The target is a bacterial bifunctional ornithine acetyltransferase/N-acetylglutamate synthase, an enzyme of arginine biosynthesis, and the sequence here may cover just one domain. The site is a patch of helices and neighboring loops, bound in the model by an antibody Fv. All structures and outcomes below are a structural model's predictions, unverified by experiment.

Target sequence: GATKLISVNVSGAKSISDARKIGKTIVSSNLVKSAIFGEDANFGRIITAIGYSGCEIDPKCTYVQLNQIPVVDKGMAVLFDEQAMSNTLTHEHVTIDVQLGLGNAAATAYGCDLSYDYVRINGSYRT

Starting antibody: VH: EVQLVESGGGLVQPGGSLRLSCAASGFTSDYSFFHWVRQAPGKGLEWVASINLGSGNTYYADSVKGRFTISADTSKNTAYLQMNSLRAEDTAVYYCARAAFDEDDHDRDYWGQGTLVTVSS VL: DIQMTQSPSSLSASVGDRVTITCRASQSSLFDFAWYQQKPGKAPKLLIYSVSILQSGVPSRFSGSRSGTDFTLTISSLQPEDFATYYCQQTVFGYELTFGQGTKVEIK

The two are predicted to dock like this:
């Protein structure tokens, strides 16, 4: 089957460790990968992965984009064109951007489809 | 096997206090939520409070903010709900629930049996 | 801020009937949705999570689906043991739980 690359960019974390953990939790989630691979716009699986990461989050400061389309703003779901979103999920590279609003740390995690999981994590502080 | 046991319920007068406990056993995940969910007699389910075991962050329904405090002792796998300034509308069966996150994203697998809190004169 | 409107509040049906319960979210959302079954005197039991995935041990006559902000639980052929109250539930970030008001299913 086709391979999709999933890139997760986490920014605004209190620490690089938190940013890495959130990114890893998202790319390692089989439910997230199933949604992305199935071209399903069910981003609730992404939101759940963030919440279960064990890292500090403040929903009122949390912003999430899927393929540059906002899906969460200040911790609330925002309206978007579901067909347009599903169309972007046909691409072989899917990007998830998470802004936590708690600090300056960032990390990027990479993952693949369900057939195997590769996680590459780069961390930095941004100031 | 995973098991949750609530305790501490009882009869209390308005304005009183009560502390509930939820002892968990058999969990293998280190990062999860404990939730308290209540059900008034003949009514539906109402979320009360949550604690993230990894961060220690706590979250409350508006109806209980300032009166209830959720906490956890991870060394004992136990969550607590301190209930102060109790009102008649707090009368309910209180359930604890623990959602364990793993690679399959099983997020709500386990509930206790509930403990009854009655607030009445 | 998200409110869940569950309908109907109660229904009566015969064994073998197809039963449909709907939960409507107050705003468009792809947040995680679950369905619970609760029998008198018992804790809620998870039936479906992530909108449509059956929890282990749940019979295949149960199914869940979504269309926009409408979430549907379907029982394809009602059985006597399905007499219970059903709740939809949504969570935000895994902690902010919102329950529908419940649907009581009575067997004729």
């Amino acid at each position: 089957g086709a391979t999709k690359l999933i890139s997760v960019n986490v920014s605004g974390a209190k620490s690089i460790s938190d940013a890495r953990k959130i990114g890893k939790t998202i790319v390692s989630s089989n439910l997230v990968k199933s949604a992305i691979f199935g071209e399903d716009a069910n981003f609730g699986r992404i939101i759940t992965a963030i919440g279960y990461s064990g890292c500090e989050i403040d929903p009122k400061c949390t912003y999430v984009q899927l393929n540059q389309i906002p899906v969460v703003d200040k911790g609330m779901a925002v309206l978007f064109d579901e067909q347009a979103m599903s169309n972007t999920l046909t691409h072989e590279h899917v990007t998830i951007d998470v802004q936590l609003g708690l600090g300056n740390a960032a990390a990027t995690a990479y993952g693949c489809d369900l057939s195997y999981d590769y996680v590459r994590i780069n961390g930095s502080y941004r100031t | 096997e995973v098991q949750l046991v609530e305790s501490g319920g009882g009869l209390v007068q308005p304005g009183g206090s009560l502390r509930l406990s939820c002892a968990a056993s058999g969990f293998t995940s280190d990062y999860s939520f404990f939730h308290w969910v209540r059900q008034a007699p003949g009514k539906g389910l109402e979320w009360v409070a949550s604690i993230n075991l990894g961060s220690g962050n706590t979250y409350y329904a508006d109806s209980v903010k300032g009166r209830f405090t959720i906490s956890a002792d991870t060394s004992k796998n136990t969550a607590y709900l301190q209930m102060n300034s109790l009102r008649a509308e707090d009368t309910a069966v209180y359930y604890c629930a623990r959602a364990a996150f793993d690679e399959d994203d099983h997020d709500r697998d386990y509930w206790g049996q509930g403990t009854l809190v009655t607030v009445s004169s | 801020d998200i409110q869940m409107t569950q309908s109907p509040s109660s229904l009566s049906a015969s064994v073998g009937d197809r039963v449909t319960i709907t939960c409507r979210a107050s705003q468009s959302s792809l947040f995680d949705f679950a369905w619970y079954q609760q029998k008198p005197g018992k804790a809620p039991k998870l039936l479906i999570y992530s909108v449509s995935i059956l929890q282990s041990g749940v019979p295949s006559r149960f199914s869940g689906s979504r269309s926009g902000t409408d979430f549907t639980l379907t029982i394809s052929s009602l059985q006597p043991e399905d007499f219970a109250t059903y709740y939809c539930q949504q969570t935000v970030f895994g902690y902010e739980l919102t329950f529908g008001q419940g649907t009581k299913v009575e067997i004729k």

Heavy- and light-chain residues carry the prefixes H: and L:, and target residues have none. Numbering runs sequentially along each chain and follows no antibody scheme.

At the start, H:F33, H:A99 and H:F101 gather around Y52, while the tip of CDR-H3 hydrogen-bonds to N30. L:F93 lies against I47, I50, I57 and P59, and the framework residue L:R66 forms a salt bridge with E82. Each mutant is built on and compared with the baseline, the best design so far.

## Mutant 1: H:N52H + L:S50W

Predicted affinity stays about the same. In CDR-H2, the histidine trades asparagine's hydrogen bond to the G51 backbone for one to the Y52 backbone, and packs on Y52 and G54. In CDR-L2, tryptophan covers L31, G44, R45 and T48, where serine had little reach. However, H:A99 leaves Y52 and H:F101 leaves T25, which may offset the gains.

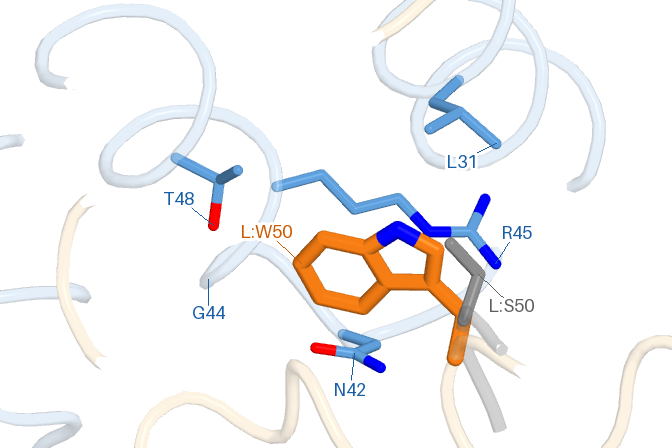
L:S50W near L31, G44, R45 and T48, with the old side chain gray, the new one orange and target residues blue. Each close-up shows one of several predicted models, with close polar atoms joined by dashes; the text counts only contacts that most of the models share.

## Mutant 2: L:G94M

The prediction shows no real change. Glycine in CDR-L3 only grazes Y52, whereas methionine rests on both T48 and Y52. Meanwhile H:F33 and H:A99 lose their hold on Y52, and H:N52 loses its hydrogen bond, so the new packing seems merely to replace existing contacts.

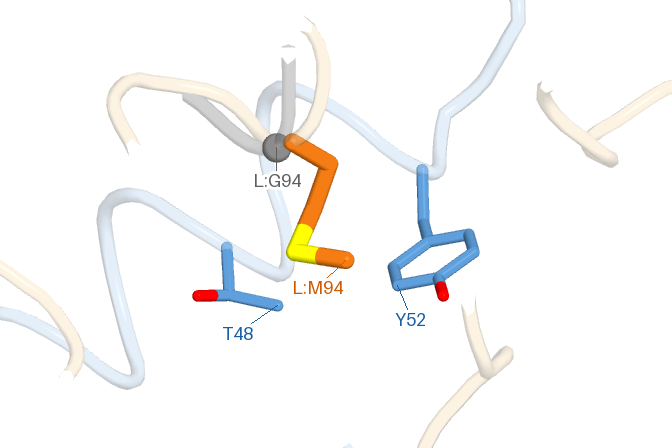
L:G94M beside T48 and Y52.

## Mutant 3: H:F33I + H:N52Y

This pair is predicted to weaken binding. Phenylalanine in CDR-H1 spans G51 and Y52, but isoleucine reaches only Y52. The new tyrosine keeps the hydrogen bond to the G51 backbone and packs on G51, Y52 and G54. A flat ring may suit the exposed backbone at G51 better than branched isoleucine does, but this mutant cannot separate the substitutions.

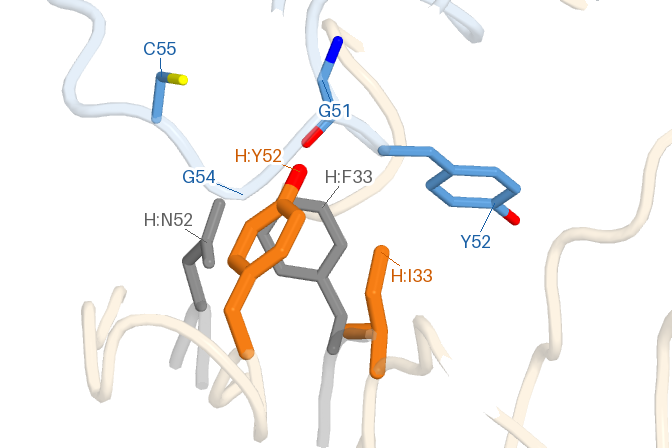
H:F33I and H:N52Y with G51, Y52, G54 and C55.

## Mutant 4: H:G54E + H:D107I

The mutant comes out behind in the prediction. Glutamate in CDR-H2 finds no steady partner, where glycine brushed the target's G54. Isoleucine in CDR-H3 packs on T48 and Y52, which aspartate hardly met. The antibody shifts, and both H:F33 and H:N52 lose G51. Giving up glycine's backbone freedom could contribute.

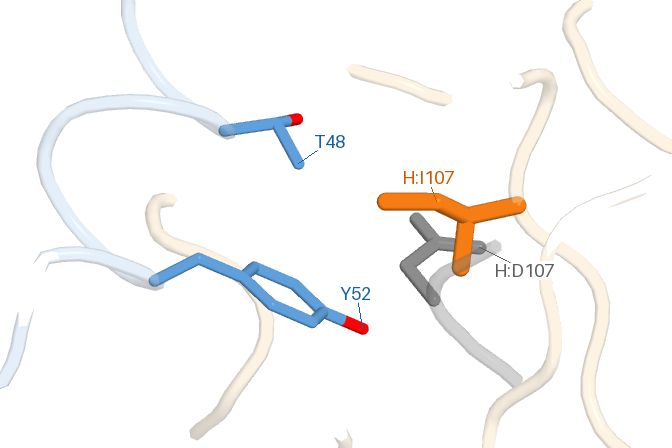
H:D107I next to T48 and Y52.

## Mutant 5: H:Y31F + H:D107I

Predicted binding holds roughly level. Tyrosine in CDR-H1 leans on G54, but phenylalanine makes no lasting contact. Isoleucine again reaches Y52, and H:N52 again loses its hydrogen bond. Since H:D107I is tolerated here, suspicion for the previous decline falls more on H:G54E.

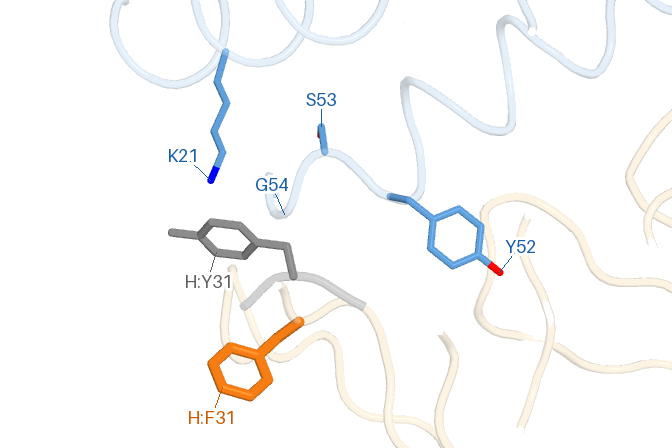
H:Y31F near K21, Y52, S53 and G54.

## Mutant 6: H:N57A + L:L30T

These substitutions leave predicted affinity essentially unchanged. Alanine gives up asparagine's faint contact with E56 and I57 at the edge of CDR-H2. In CDR-L1, where leucine skimmed F43, threonine packs on F80 and forms a backbone hydrogen bond with G44. H:D105 also engages S29 and N30. The contacts do not explain why these additions bring no gain.

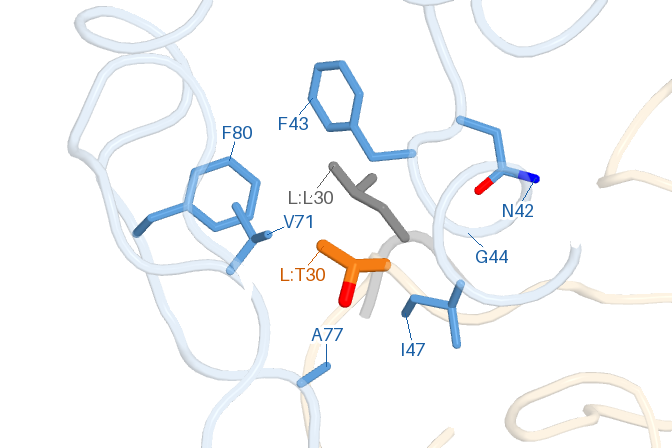
L:L30T among F43, G44 and F80.

## Mutant 7: H:Y31Q + L:V51S

This mutant is predicted to bind more tightly and becomes the baseline. In place of tyrosine's contact with G54, glutamine hydrogen-bonds to T25 and packs on Y52 and S53, as its flexible arm and amide tip allow. Next door, H:D30 gains a salt bridge with K21. Serine in CDR-L2 makes no steady contact, and valine only brushed N42. Glutamine is thus the likelier contributor, though neither substitution is tested alone.

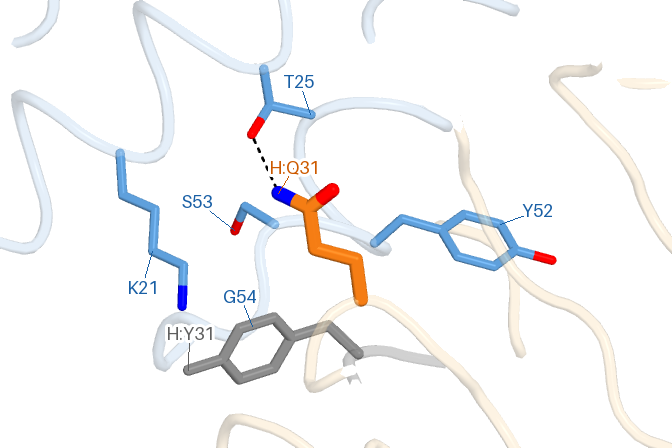
H:Y31Q with K21, T25, Y52, S53 and G54.

## Mutant 8: H:F101M + L:F31L

Predicted affinity decreases. The ring of H:F101 in CDR-H3 spans T25, S29, A49 and Y52, while methionine keeps only A49 and Y52. In CDR-L1, leucine abandons phenylalanine's packing on I47, M76 and A77. The links from CDR-H1 to K21 and T25 also vanish. Both replacements are hydrophobic, which suggests that size and shape matter in at least one of these places.

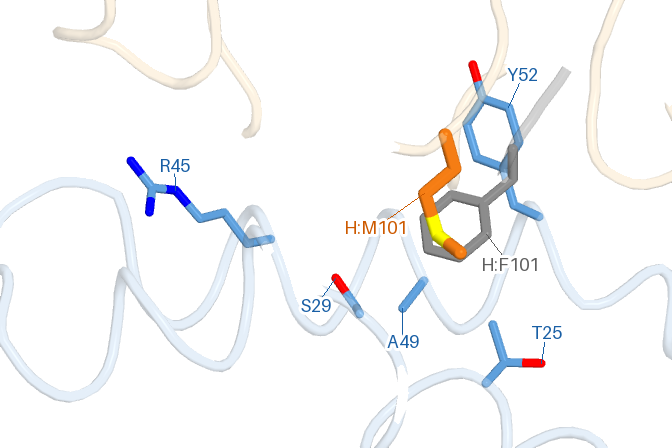
H:F101M against T25, S29, A49 and Y52.

## Mutant 9: L:G94P

Proline here is predicted to weaken binding. It packs on G51 and Y52, which is more than glycine does, but H:N52 loses its bond to G51 and H:D107 loses a salt bridge that the baseline makes with R45. As methionine was tolerated earlier, the cost may come from proline's constrained backbone.

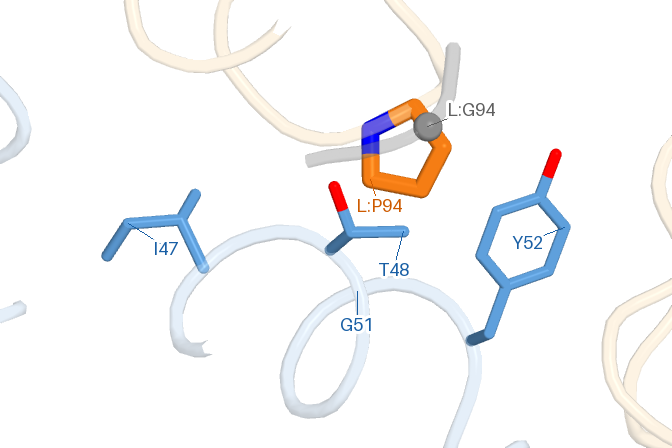
L:G94P beside I47, T48, G51 and Y52.

## Mutant 10: H:Y59F + H:F101N

The model predicts weaker binding. Phenylalanine in CDR-H2 settles on P59, where tyrosine only skirted I57. Asparagine at H:101 touches T48 and Y52 but gives up T25, S29 and A49, and CDR-H1 again lets go of K21 and T25. Both mutants lacking H:F101 fall behind, hinting that its broad ring matters, although each carries a second substitution.

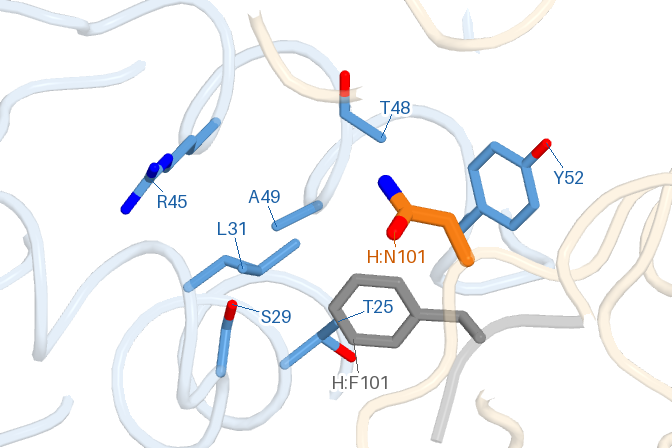
H:F101N near T25, S29, T48, A49 and Y52.

## Mutant 11: H:D107W

This substitution comes out behind in the prediction. Tryptophan packs on Y52 at the price of aspartate's salt bridge with R45. H:Q31 also loses T25 and Y52, and H:D30 loses K21. As with isoleucine here, extra hydrophobic contact brings no evident benefit, perhaps because Y52 is already well surrounded.

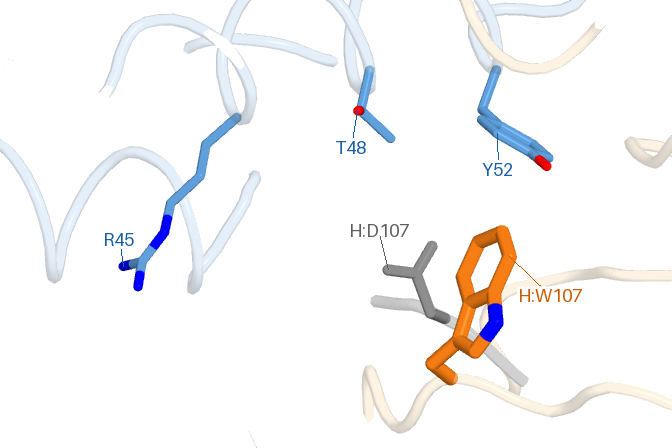
H:D107W with R45, T48 and Y52.

## Mutant 12: H:Q31D + H:A99D

Predicted affinity decreases sharply. The shorter aspartate at H:31 loses glutamine's hydrogen bond to T25 and its packing on Y52 and S53. At H:99 in CDR-H3, aspartate keeps alanine's contact with Y52 and adds a hydrogen bond, while H:S55 detaches from G54 and C55. One plausible reading is that the new bond cannot repay stripping water from a charge beside an aromatic ring, but either substitution could be responsible.

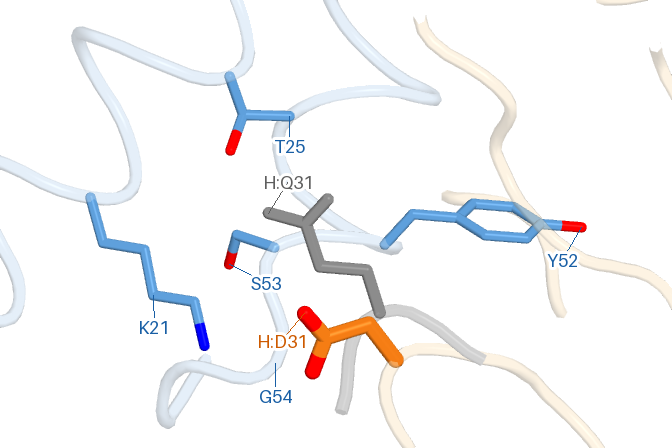
H:Q31D near K21, T25, Y52, S53 and G54.

## Mutant 13: L:D32T

The mutant is predicted to bind more weakly. Aspartate in CDR-L1 forms a salt bridge with R45 and a hydrogen bond with T48, whereas threonine scarcely reaches G44 and T48. With no other substitution present, losing these polar links is the likely cause. A neutral hydroxyl seems a poor stand-in for the carboxylate.

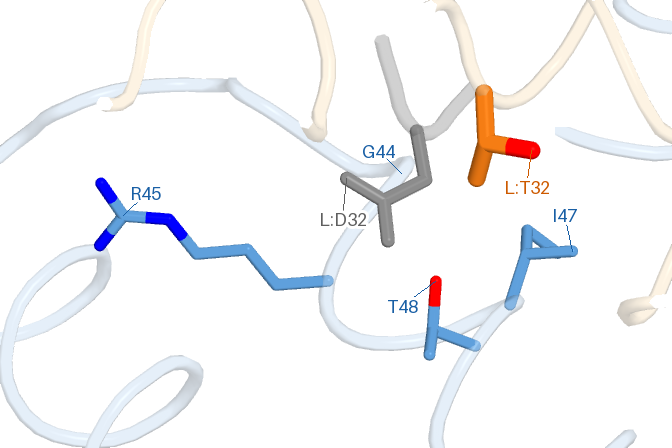
L:D32T facing G44, R45 and T48.

## Mutant 14: L:V92Y

Predicted affinity increases, and this mutant becomes the baseline. Valine in CDR-L3 only just reaches G75. Tyrosine packs on P59 and G75 and hydrogen-bonds to the G75 backbone, a natural fit, since aromatic rings stack well on proline and glycine leaves its backbone accessible. CDR-H3 also gains hydrogen bonds to N30. Both L:D32 and H:D107 lose their salt bridges with R45, so those appear dispensable in this setting.

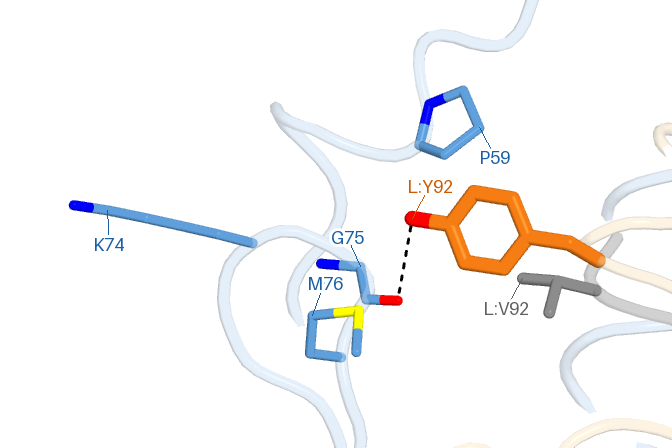
L:V92Y with P59, K74, G75 and M76.

## Mutant 15: H:N52Y

On its own, this substitution is predicted to strengthen binding, and it is carried into the baseline. Asparagine by now has only a glancing contact with G51 and G54. Tyrosine packs on Y52 and G54 and hydrogen-bonds to the Y52 backbone. The antibody shifts, bringing H:N57 to the G54 backbone and L:S28 to M76, while CDR-H1 releases K21 and T25. This points toward H:F33I as the liability in mutant 3, although the surrounding sequence has since changed.

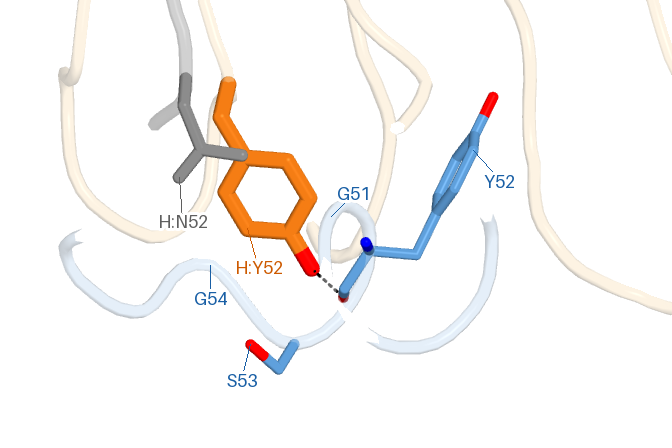
H:N52Y beside G51, Y52, S53 and G54.

## Mutant 16: H:R108F + L:F93Y

This pair falls far behind in the prediction. Arginine in CDR-H3 grazes the target's L31, and phenylalanine there has no steady partner. Tyrosine at L:93 retains the packing on I47, I50, I57 and P59 and adds a hydrogen bond to T62. However, L:S28 leaves M76 and A77, and L:F31 leaves F43. The added hydroxyl may crowd a mostly nonpolar pocket, or losing arginine may unsettle CDR-H3, and the contacts do not decide between these explanations.

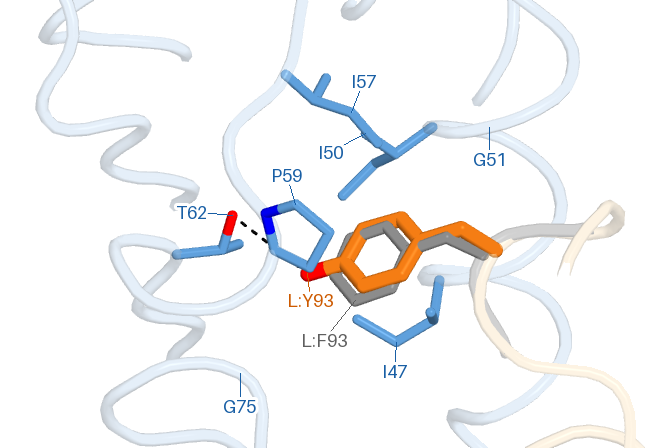
L:F93Y among I47, I50, I57, P59 and T62.

## Mutant 17: L:F31S

Serine here is predicted to weaken binding. Phenylalanine packs against F43, I47 and M76, a hydrophobic patch that small, polar serine cannot cover. L:L30 picks up F43 and M76, but L:S28 loses M76 and its backbone bond to A77. This single substitution supports a role for the ring, in line with mutant 8.

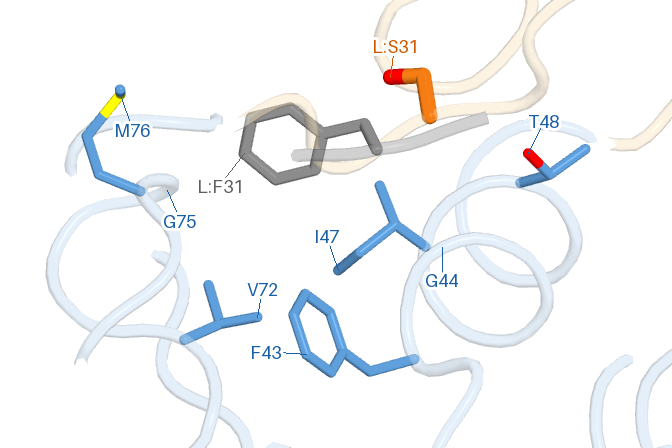
L:F31S near F43, G44, I47, T48 and M76.

## What the predictions favor

The best design is mutant 15, which carries H:Y31Q + H:N52Y + L:V51S + L:V92Y. It is predicted to bind far more tightly than the starting antibody, with a confidently modelled interface.

Final antibody: VH: EVQLVESGGGLVQPGGSLRLSCAASGFTSDQSFFHWVRQAPGKGLEWVASIYLGSGNTYYADSVKGRFTISADTSKNTAYLQMNSLRAEDTAVYYCARAAFDEDDHDRDYWGQGTLVTVSS VL: DIQMTQSPSSLSASVGDRVTITCRASQSSLFDFAWYQQKPGKAPKLLIYSSSILQSGVPSRFSGSRSGTDFTLTISSLQPEDFATYYCQQTYFGYELTFGQGTKVEIK

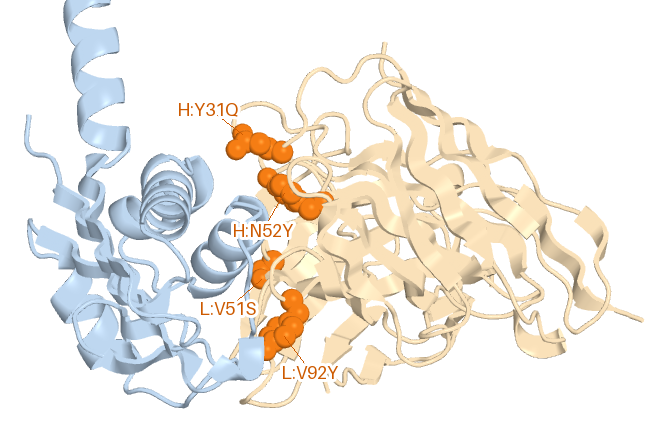
The final complex, with the target pale blue, the antibody pale orange and side chains that differ from the start shown as orange spheres.

The predictions favor aromatic side chains across this site. Phenylalanine suits L:31, against F43, I47 and M76, and is worth keeping at L:93, against I47, I50, I57 and P59. H:F33 and H:F101 likewise appear useful around Y52, though the evidence for these and for L:F93 comes from paired substitutions.

The clearest predicted gains come from tyrosines that combine packing with a hydrogen bond to the target's backbone: L:Y92 at P59 and G75, and H:Y52 at Y52 and G54. Aspartate is favored at L:32, where it retains its bond to T48. Glutamine is a reasonable choice at H:31, although its bond to T25 is absent from the final model.

The predictions discourage shrinking the aromatic anchors, placing proline at L:94 or tryptophan at H:107, and introducing aspartates at H:31 and H:99 together. H:R108F + L:F93Y is also best avoided. Further bulk around Y52 is favored only where it fits alongside the contacts already there.